Interviewer: The target is a thioesterase domain-containing protein from Filobasidiaceae.

Target sequence: MACLRAVKEAWQGSMKVQGHDWRVLSGLRFTQARPGFLQAKLAVERGHVNKFMTVHGGVIMTLTDSMASLALTTSGLPPPTGVSTNIQTEFLRPAGKEGGEFVIEAEVVKLGKLLATTRINFYDSDDVSTRKLLAFGSHTKAVNKAWEACGGKMVKYSADGETVIE

Starting minibinder: GAEELRKAILEMIRPTSYSRRPGESPKGEGETLVLRYPAPPDNATKDAIFDALEGAAHYFDGDRVIVYADSKAEADALARRVRN

Predicted starting complex, target first:
């Protein structure tokens, strides 16, 4: 609960601002969180689709941005986590149609003093044995200002993300 | 038992009052709900509220929760979920 709570609290800042995340991703649901890992689901609505009536690549890019930043919060780095230097996404299959749902998983690959890199995968379900990869991406942030703001001290979570150790 | 636990959870998230007004939501014209609590929610109460409001844009503001409903019908449904 502790990791997941921290993500939901960080997300409230995006909802309060009423900006791009509020307009596009207000329906985003966070389902699992543990250090360096975040899973969410998004129900596809008309506002998410492209001219072919499947999920717009721009929505996938927005998720690559926002999910990566929230994944750094699960590692214990308090928001704001920094400034994006690169966001990249490869589209493999359509992410669904209105009325469907897809799964987004973000994994922190490296959290250094200057740069942090997160991998983001998009799946048609959360069933590891049957799911298909729809898209994948990466997101690199400059995190030095976030380290300065927290005095070099991260929140420590248990491995399952349920409790704060320190 | 199970029924006693369910009632305790519902009572945990029940606001002392709420208000509704027309307002913009993420999907256009809708309603804004303000849920009021006796004090800023503790972690257990926050978790229960997060679960009850899942899928709706919302944020905590001290002893209040601001919720953006996409329609009057959604506002009615959200109000029912947090009152019971």
């Amino acid at each position: 609960m502790a990791c997941l709570r921290a993500v939901k609290e960080a997300w409230q800042g995006s909802m309060k601002v009423q900006g791009h995340d509020w307009r596009v991703l207000s329906g985003l649901r966070f389902t699992q969180a543990r250090p360096g890992f975040l899973q969410a689901k998004l129900a596809v609505e008309r506002g998410h689709v492209n001219k072919f009536m499947t999920v717009h690549g721009g929505v996938i890019m927005t998720l690559t941005d926002s999910m990566a930043s929230l994944a750094l919060t699960t590692s214990g780095l308090p928001p704001p986590t920094g400034v994006s230097t690169n966001i990249q996404t490869e589209f493999l299959r359509p992410a669904g149609k209105e009325g469907g749902e897809f799964v987004i998983e973000a994994e922190v690959v490296k959290l250094g003093k200057l740069l942090a890199t997160t991998r983001i995968n998009f799946y048609d379900s959360d069933d590891v044995s049957t799911r298909k990869l729809l898209a994948f991406g990466s997101h690199t942030k400059a995190v030095n200002k976030a380290w300065e703001a927290c005095g070099g001290k991260m929140v420590k979570y248990s491995a399952d993300g349920e409790t704060v150790i320190e | 038992g199970a029924e006693e636990l369910r009632k305790a959870i519902l009572e945990m998230i029940r606001p002392t009052s709420y208000s509704r007004r027309p307002g913009e939501s993420p999907k256009g014209e809708g309603e804004t709900l303000v849920l009021r609590y006796p004090a800023p929610p503790d972690n257990a109460t926050k978790d229960a509220i997060f679960d009850a409001l899942e899928g709706a844009a919302h944020y905590f503001d001290g002893d209040r929760v601001i919720v953006y409903a996409d329609s009057k019908a959604e506002a009615d449904a959200l109000a029912r979920r947090v009152r019971n």

Designer: All structures here, and every gain, loss or tie, are computed rather than measured.

Interviewer: The first step changes the binder's aspartate 51 to glycine and tyrosine 59 to leucine. Asp51 forms a salt bridge with target Lys8, and Tyr59 rests against target Gln12 and Lys16. Does the variant outperform the starting design?

Designer: No, it is predicted to underperform badly, with no reliable placement on the target. Losing a charge pair and a broad ring could both matter.

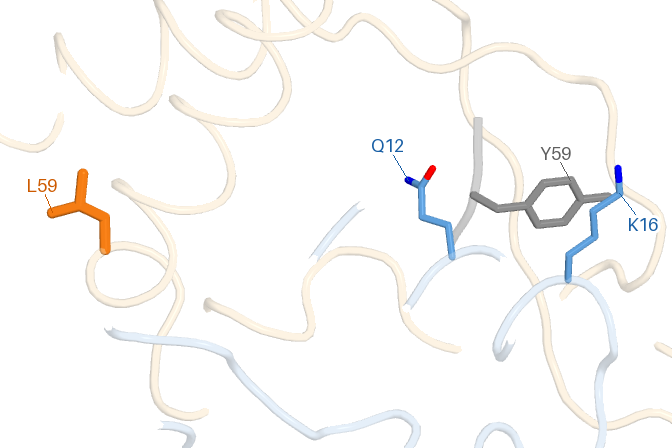
Tyrosine 59 to leucine, overlaid on the earlier pose near Gln12 and Lys16, with the old side chain gray, the new orange and target residues blue. Each close-up shows one of several predicted models, with close polar atoms joined by dashes; the text goes by what most predictions agree on, which may be fewer bonds.

Interviewer: Binder Asn43, in helix 2, lies against target Arg5. Following asparagine 43 to phenylalanine, how does binding compare?

Designer: It is predicted to be far worse, and the pose becomes uncertain. A bulky ring may not suit this charged patch.

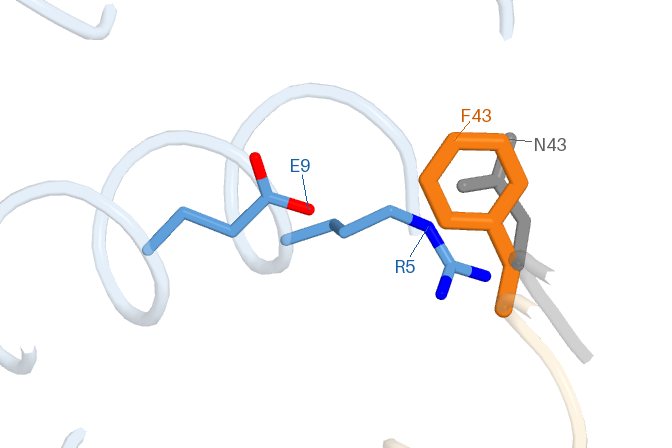
Asparagine 43 to phenylalanine, with target Arg5 and Glu9.

Interviewer: One turn along, Asp47 touches target Met1 and forms a salt bridge with Arg5. Can aspartate 47 to isoleucine be regarded as beneficial?

Designer: No, it is computed to be very detrimental. No dependable pose emerges, perhaps because isoleucine offers the arginine no countercharge.

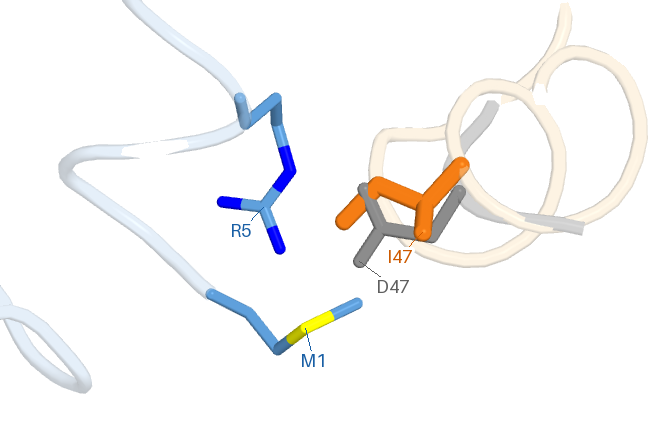
Aspartate 47 to isoleucine, overlaid on the earlier pose near target Met1 and Arg5.

Interviewer: Is the variant with aspartate 47 to glutamate, at that same Met1 and Arg5 contact, a stronger binder?

Designer: No, it is predicted to be weaker. Both contacts survive, and binder Tyr59 gains a backbone hydrogen bond with Gln12. But binder Phe50 and Phe60 stop packing against Gln12, and Asp51 loses target Lys8. The extra methylene may shift the helix, so length seems to matter alongside charge.

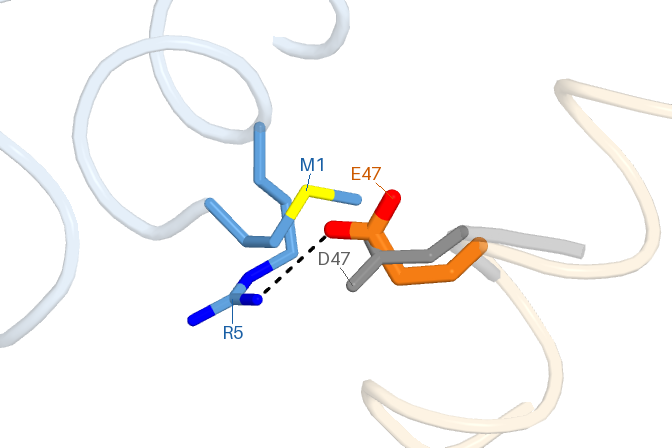
Aspartate 47 to glutamate, with target Met1 and Arg5.

Interviewer: In binder strand 3, Phe60 packs against target Gln12 and shares a backbone hydrogen bond with it. Does phenylalanine 60 to methionine outperform the running best, still the starting design?

Designer: Yes, in the predictions, and it becomes the running best. Methionine keeps both interactions, so the contacts don't explain the gain. Its flexibility may allow an easier fit.

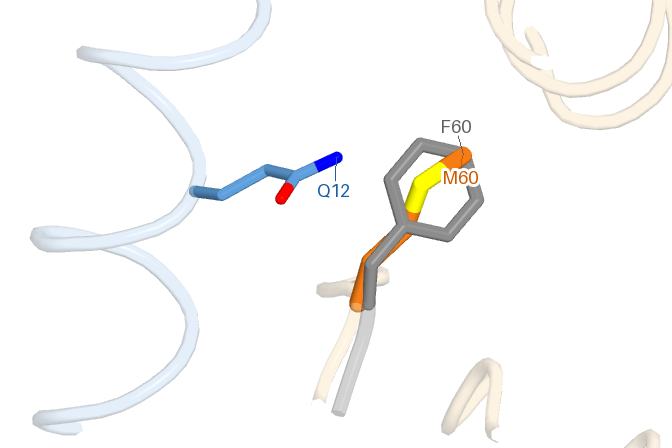
Phenylalanine 60 to methionine, with target Gln12.

Interviewer: Next come threonine 32 to histidine and glycine 55 to proline. Thr32 has no lasting target contact, while Gly55, in a loop, grazes target Ser26, Gly27 and Arg29. How does binding compare?

Designer: It is predicted to improve, and both are carried forward. His32 brushes target Gln18, and Pro55 packs against Arg29. Binder Glu54 leaves Arg29 to pair with Lys8, replacing Asp51, while binder Tyr68 gains packing and a hydrogen bond to the backbone at Met15. Proline may steady the loop, but neither substitution can be credited alone.

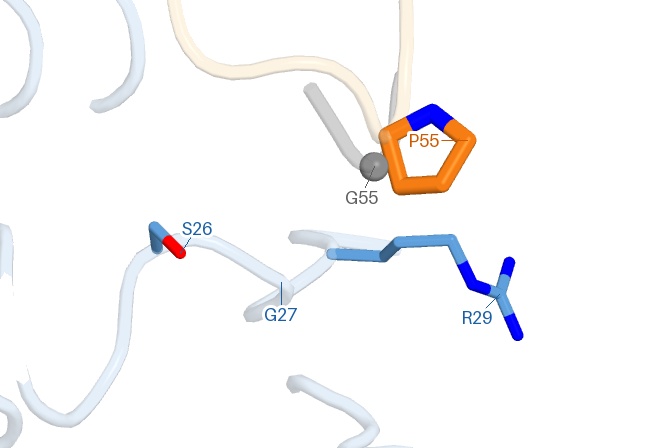
Glycine 55 to proline, with target Ser26, Gly27 and Arg29.

Interviewer: Binder Ile49, in helix 2, makes no steady contact with the target. Is isoleucine 49 to leucine beneficial?

Designer: No, here it is predicted to be highly detrimental, leaving no trustworthy pose. The contacts don't say why.

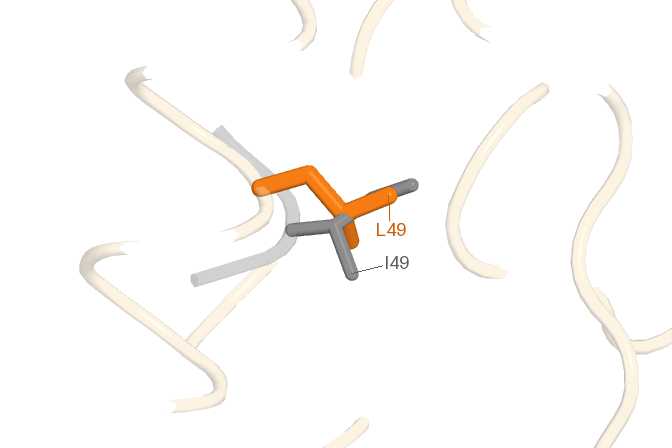
Isoleucine 49 to leucine, overlaid on the earlier pose, with no target residue close enough to draw.

Interviewer: Glu24, in binder strand 1, lies against target Trp22 and forms a salt bridge with Arg23; His32 skims target Gln18. Do glutamate 24 to leucine and histidine 32 to tryptophan make a stronger binder?

Designer: No, a weaker one, by prediction. Leu24 loses the bridge and only grazes Trp22, Trp32 still just skims Gln18, and binder Tyr68 stops packing against Met15. The added hydrophobic surface apparently finds little to cover.

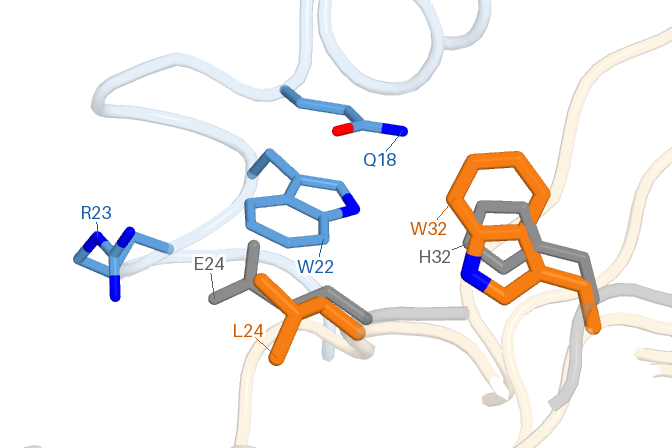
Glutamate 24 to leucine and histidine 32 to tryptophan, with target Gln18, Trp22 and Arg23.

Interviewer: Now take glutamate 4 to lysine, glutamate 24 to serine and lysine 27 to serine. Glu4 has no steady contact, Glu24 meets target Trp22 and Arg23, and Lys27 pairs with target Glu45. Does this outperform the running best?

Designer: No, it is predicted to fall far short. Lys4 and Ser27 hold nothing on the target, Ser24 hardly reaches Trp22, and binder Phe50 loses Glu9. Removing two salt bridges at once is a plausible cause.

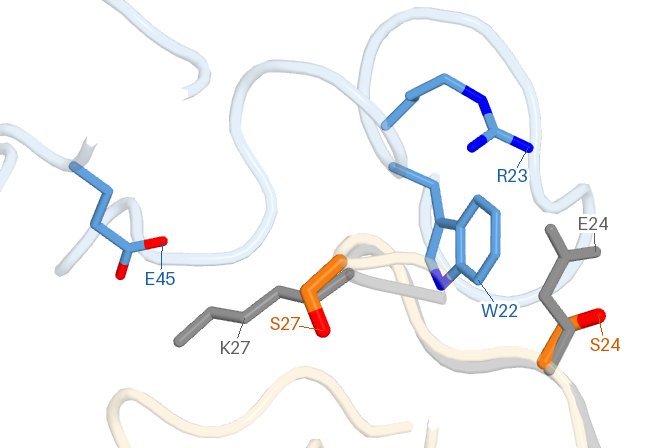
Glutamate 24 to serine and lysine 27 to serine, with target Trp22, Arg23 and Glu45.

Interviewer: Binder Arg6 brushes target Met1, and Glu24 still has Trp22 and Arg23. How does binding compare after arginine 6 to lysine and glutamate 24 to glycine?

Designer: It is modelled as far worse. Lys6 loses touch, and Gly24 only grazes Trp22. Binder Pro26, Lys27 and Asp61 gain contacts with Arg23, Glu45 and Lys16 respectively, but Tyr68 loses Met15 and its packing against Gln18. Glycine may loosen the sheet that positions the tyrosine.

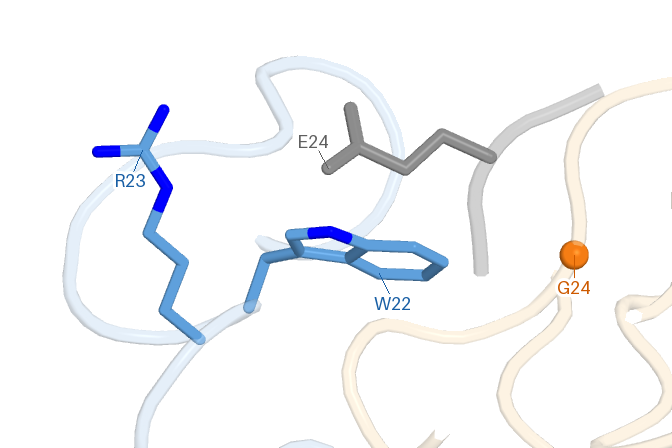
Glutamate 24 to glycine, with target Trp22 and Arg23.

Interviewer: Consider glutamate 24 to proline, glutamate 31 to tryptophan and isoleucine 49 to leucine. Only Glu24 has steady target contacts, again with Trp22 and Arg23. Is the combination beneficial?

Designer: Yes, it is predicted to help, and all three enter the running best. Pro24 lightly touches Gln18 and Trp22, while Trp31 and Leu49 make no lasting target contact. Binder Met60 packs more steadily against Gln12, and Phe50 loses Glu9. These contacts hardly explain the gain, which may come from the binder's own shape. Evidently the Arg23 bridge is dispensable here, and the effect of Leu49 depends on context.

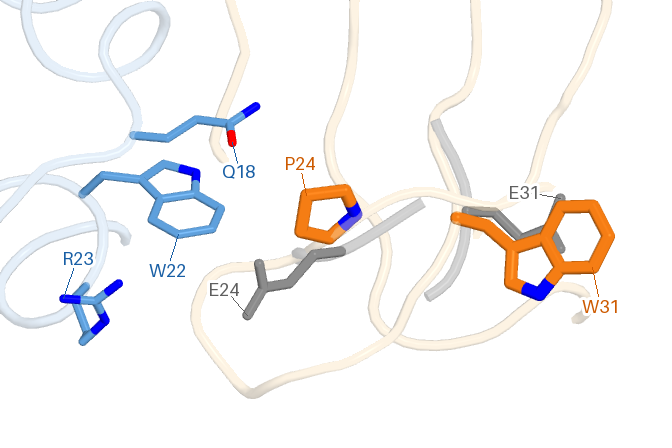
Glutamate 24 to proline and glutamate 31 to tryptophan, with target Gln18, Trp22 and Arg23.

Interviewer: Pro26, in a binder loop, packs against target Trp22 and Ser26. Does proline 26 to methionine give a stronger binder?

Designer: No, the prediction is a much weaker one. Methionine touches the same two residues, so proline's rigidity may be what counts.

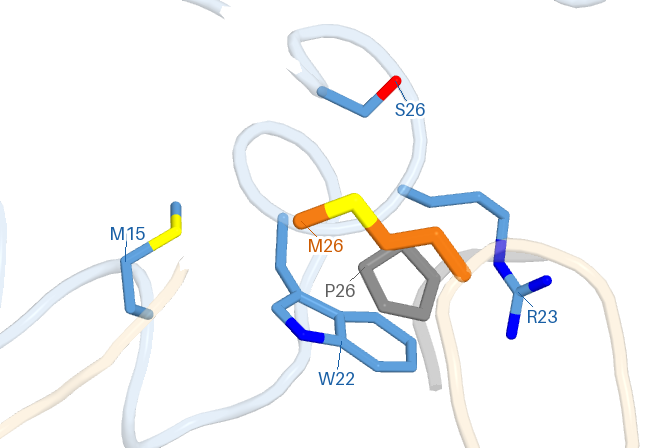
Proline 26 to methionine, with target Met15, Trp22, Arg23 and Ser26.

Interviewer: Binder Pro55 rests on target Arg29. Tyr68, in strand 4, packs against target Met15, Gln18 and Trp22, and hydrogen-bonds to Gln18 and the Met15 backbone. Do proline 55 to asparagine and tyrosine 68 to lysine outperform the running best?

Designer: No, they are computed to underperform by a wide margin. Asn55 only skims Arg29. Lys68 keeps the hydrogen bonds and adds one to the Lys16 backbone, but loses the packing against Met15; binder Pro26 gains Arg23. Polar contacts probably cannot replace the fit of the two rings.

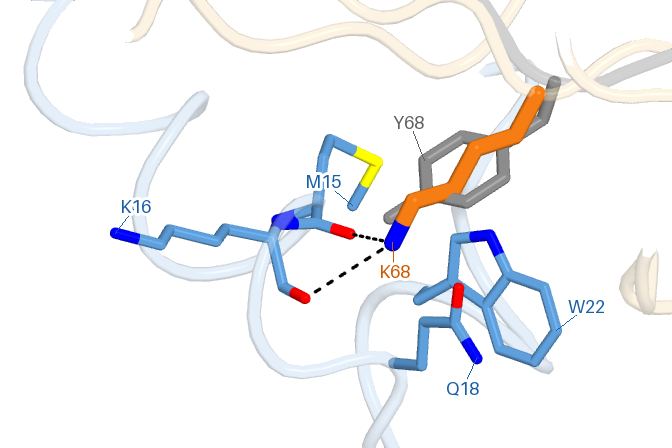
Tyrosine 68 to lysine, with target Met15, Lys16, Gln18 and Trp22.

Interviewer: Then there are aspartate 47 to glutamine, tyrosine 59 to serine and methionine 60 to tyrosine. Asp47 holds target Met1 and Arg5, Tyr59 covers Gln12 and Lys16, and Met60 meets Gln12. How does binding compare?

Designer: It is predicted to be far worse, with no credible pose. The lost charge, the smaller residue at 59 or the bulkier one at 60 could each contribute.

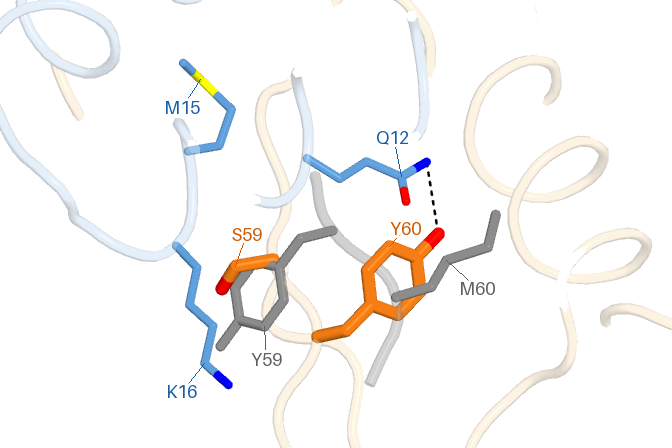
Tyrosine 59 to serine and methionine 60 to tyrosine, with target Gln12, Met15 and Lys16.

Interviewer: Binder Pro26 sits on target Trp22 and Ser26, Asp51 now just brushes Lys8, and Tyr68 spans Met15, Gln18 and Trp22. Are proline 26 to leucine, aspartate 51 to glutamine and tyrosine 68 to glutamine beneficial?

Designer: No, they are modelled as very detrimental, and the placement becomes unreliable. I suspect the loss of both rings beside Trp22, though this step cannot separate the effects.

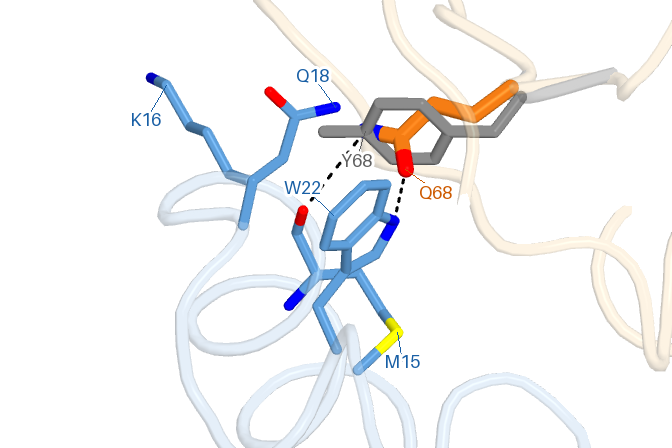
Tyrosine 68 to glutamine, with target Met15, Lys16, Gln18 and Trp22.

Interviewer: Asp47 still touches target Met1 and pairs with Arg5. Does aspartate 47 to proline make a stronger binder?

Designer: No, it is expected to be far weaker. Pro47 loses Met1 and the salt bridge, scarcely reaching Arg5. Binder Lys46 gains packing against Arg5 and Glu9, and Phe50 regains Glu9, but Met60 stops packing against Gln12. Proline removes the charge and probably distorts the helix.

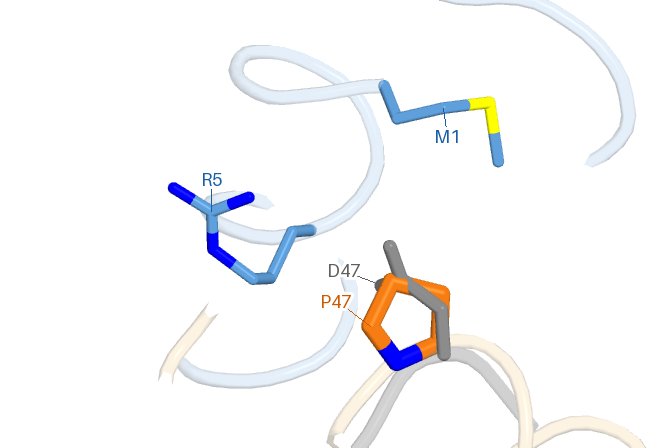
Aspartate 47 to proline, with target Met1 and Arg5.

Interviewer: Which design is best overall?

Designer: The one carrying Pro24, Trp31, His32, Leu49, Pro55 and Met60. It is predicted to bind far better than the start, with a confidently modelled interface.

Final sequence: GAEELRKAILEMIRPTSYSRRPGPSPKGEGWHLVLRYPAPPDNATKDALFDALEPAAHYMDGDRVIVYADSKAEADALARRVRN

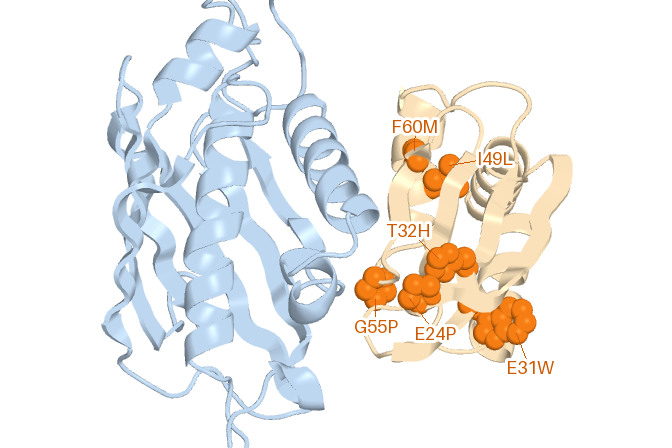
The final complex, with the target pale blue, the binder pale orange and side chains that differ from the start as orange spheres.

Interviewer: What does this target want from a binder?

Designer: The predictions favor charge matching along helix 2 and the loop after it: a short acid at binder position 47 for target Arg5, Lys46 for Glu9 and Glu54 for Lys8, with Asn43 and Phe50 packing alongside. Elsewhere, binder Lys27 pairs with target Glu45, and Asp61 with Lys16.

They also favor close-fitting side chains: binder Tyr59 over target Gln12 and Lys16, flexible Met60 against Gln12, Tyr68 across Met15, Gln18 and Trp22, and prolines at 26 and 55 against Trp22 and Arg29. Support for Pro55 and the tyrosines comes from combined substitutions, so it is less certain.

They argue against a bulky aromatic at 43, a longer or uncharged residue at 47, and a flexible replacement for Pro26. Leucine at 49 is unfavorable alone, and appears in an improved design only alongside Pro24 and Trp31.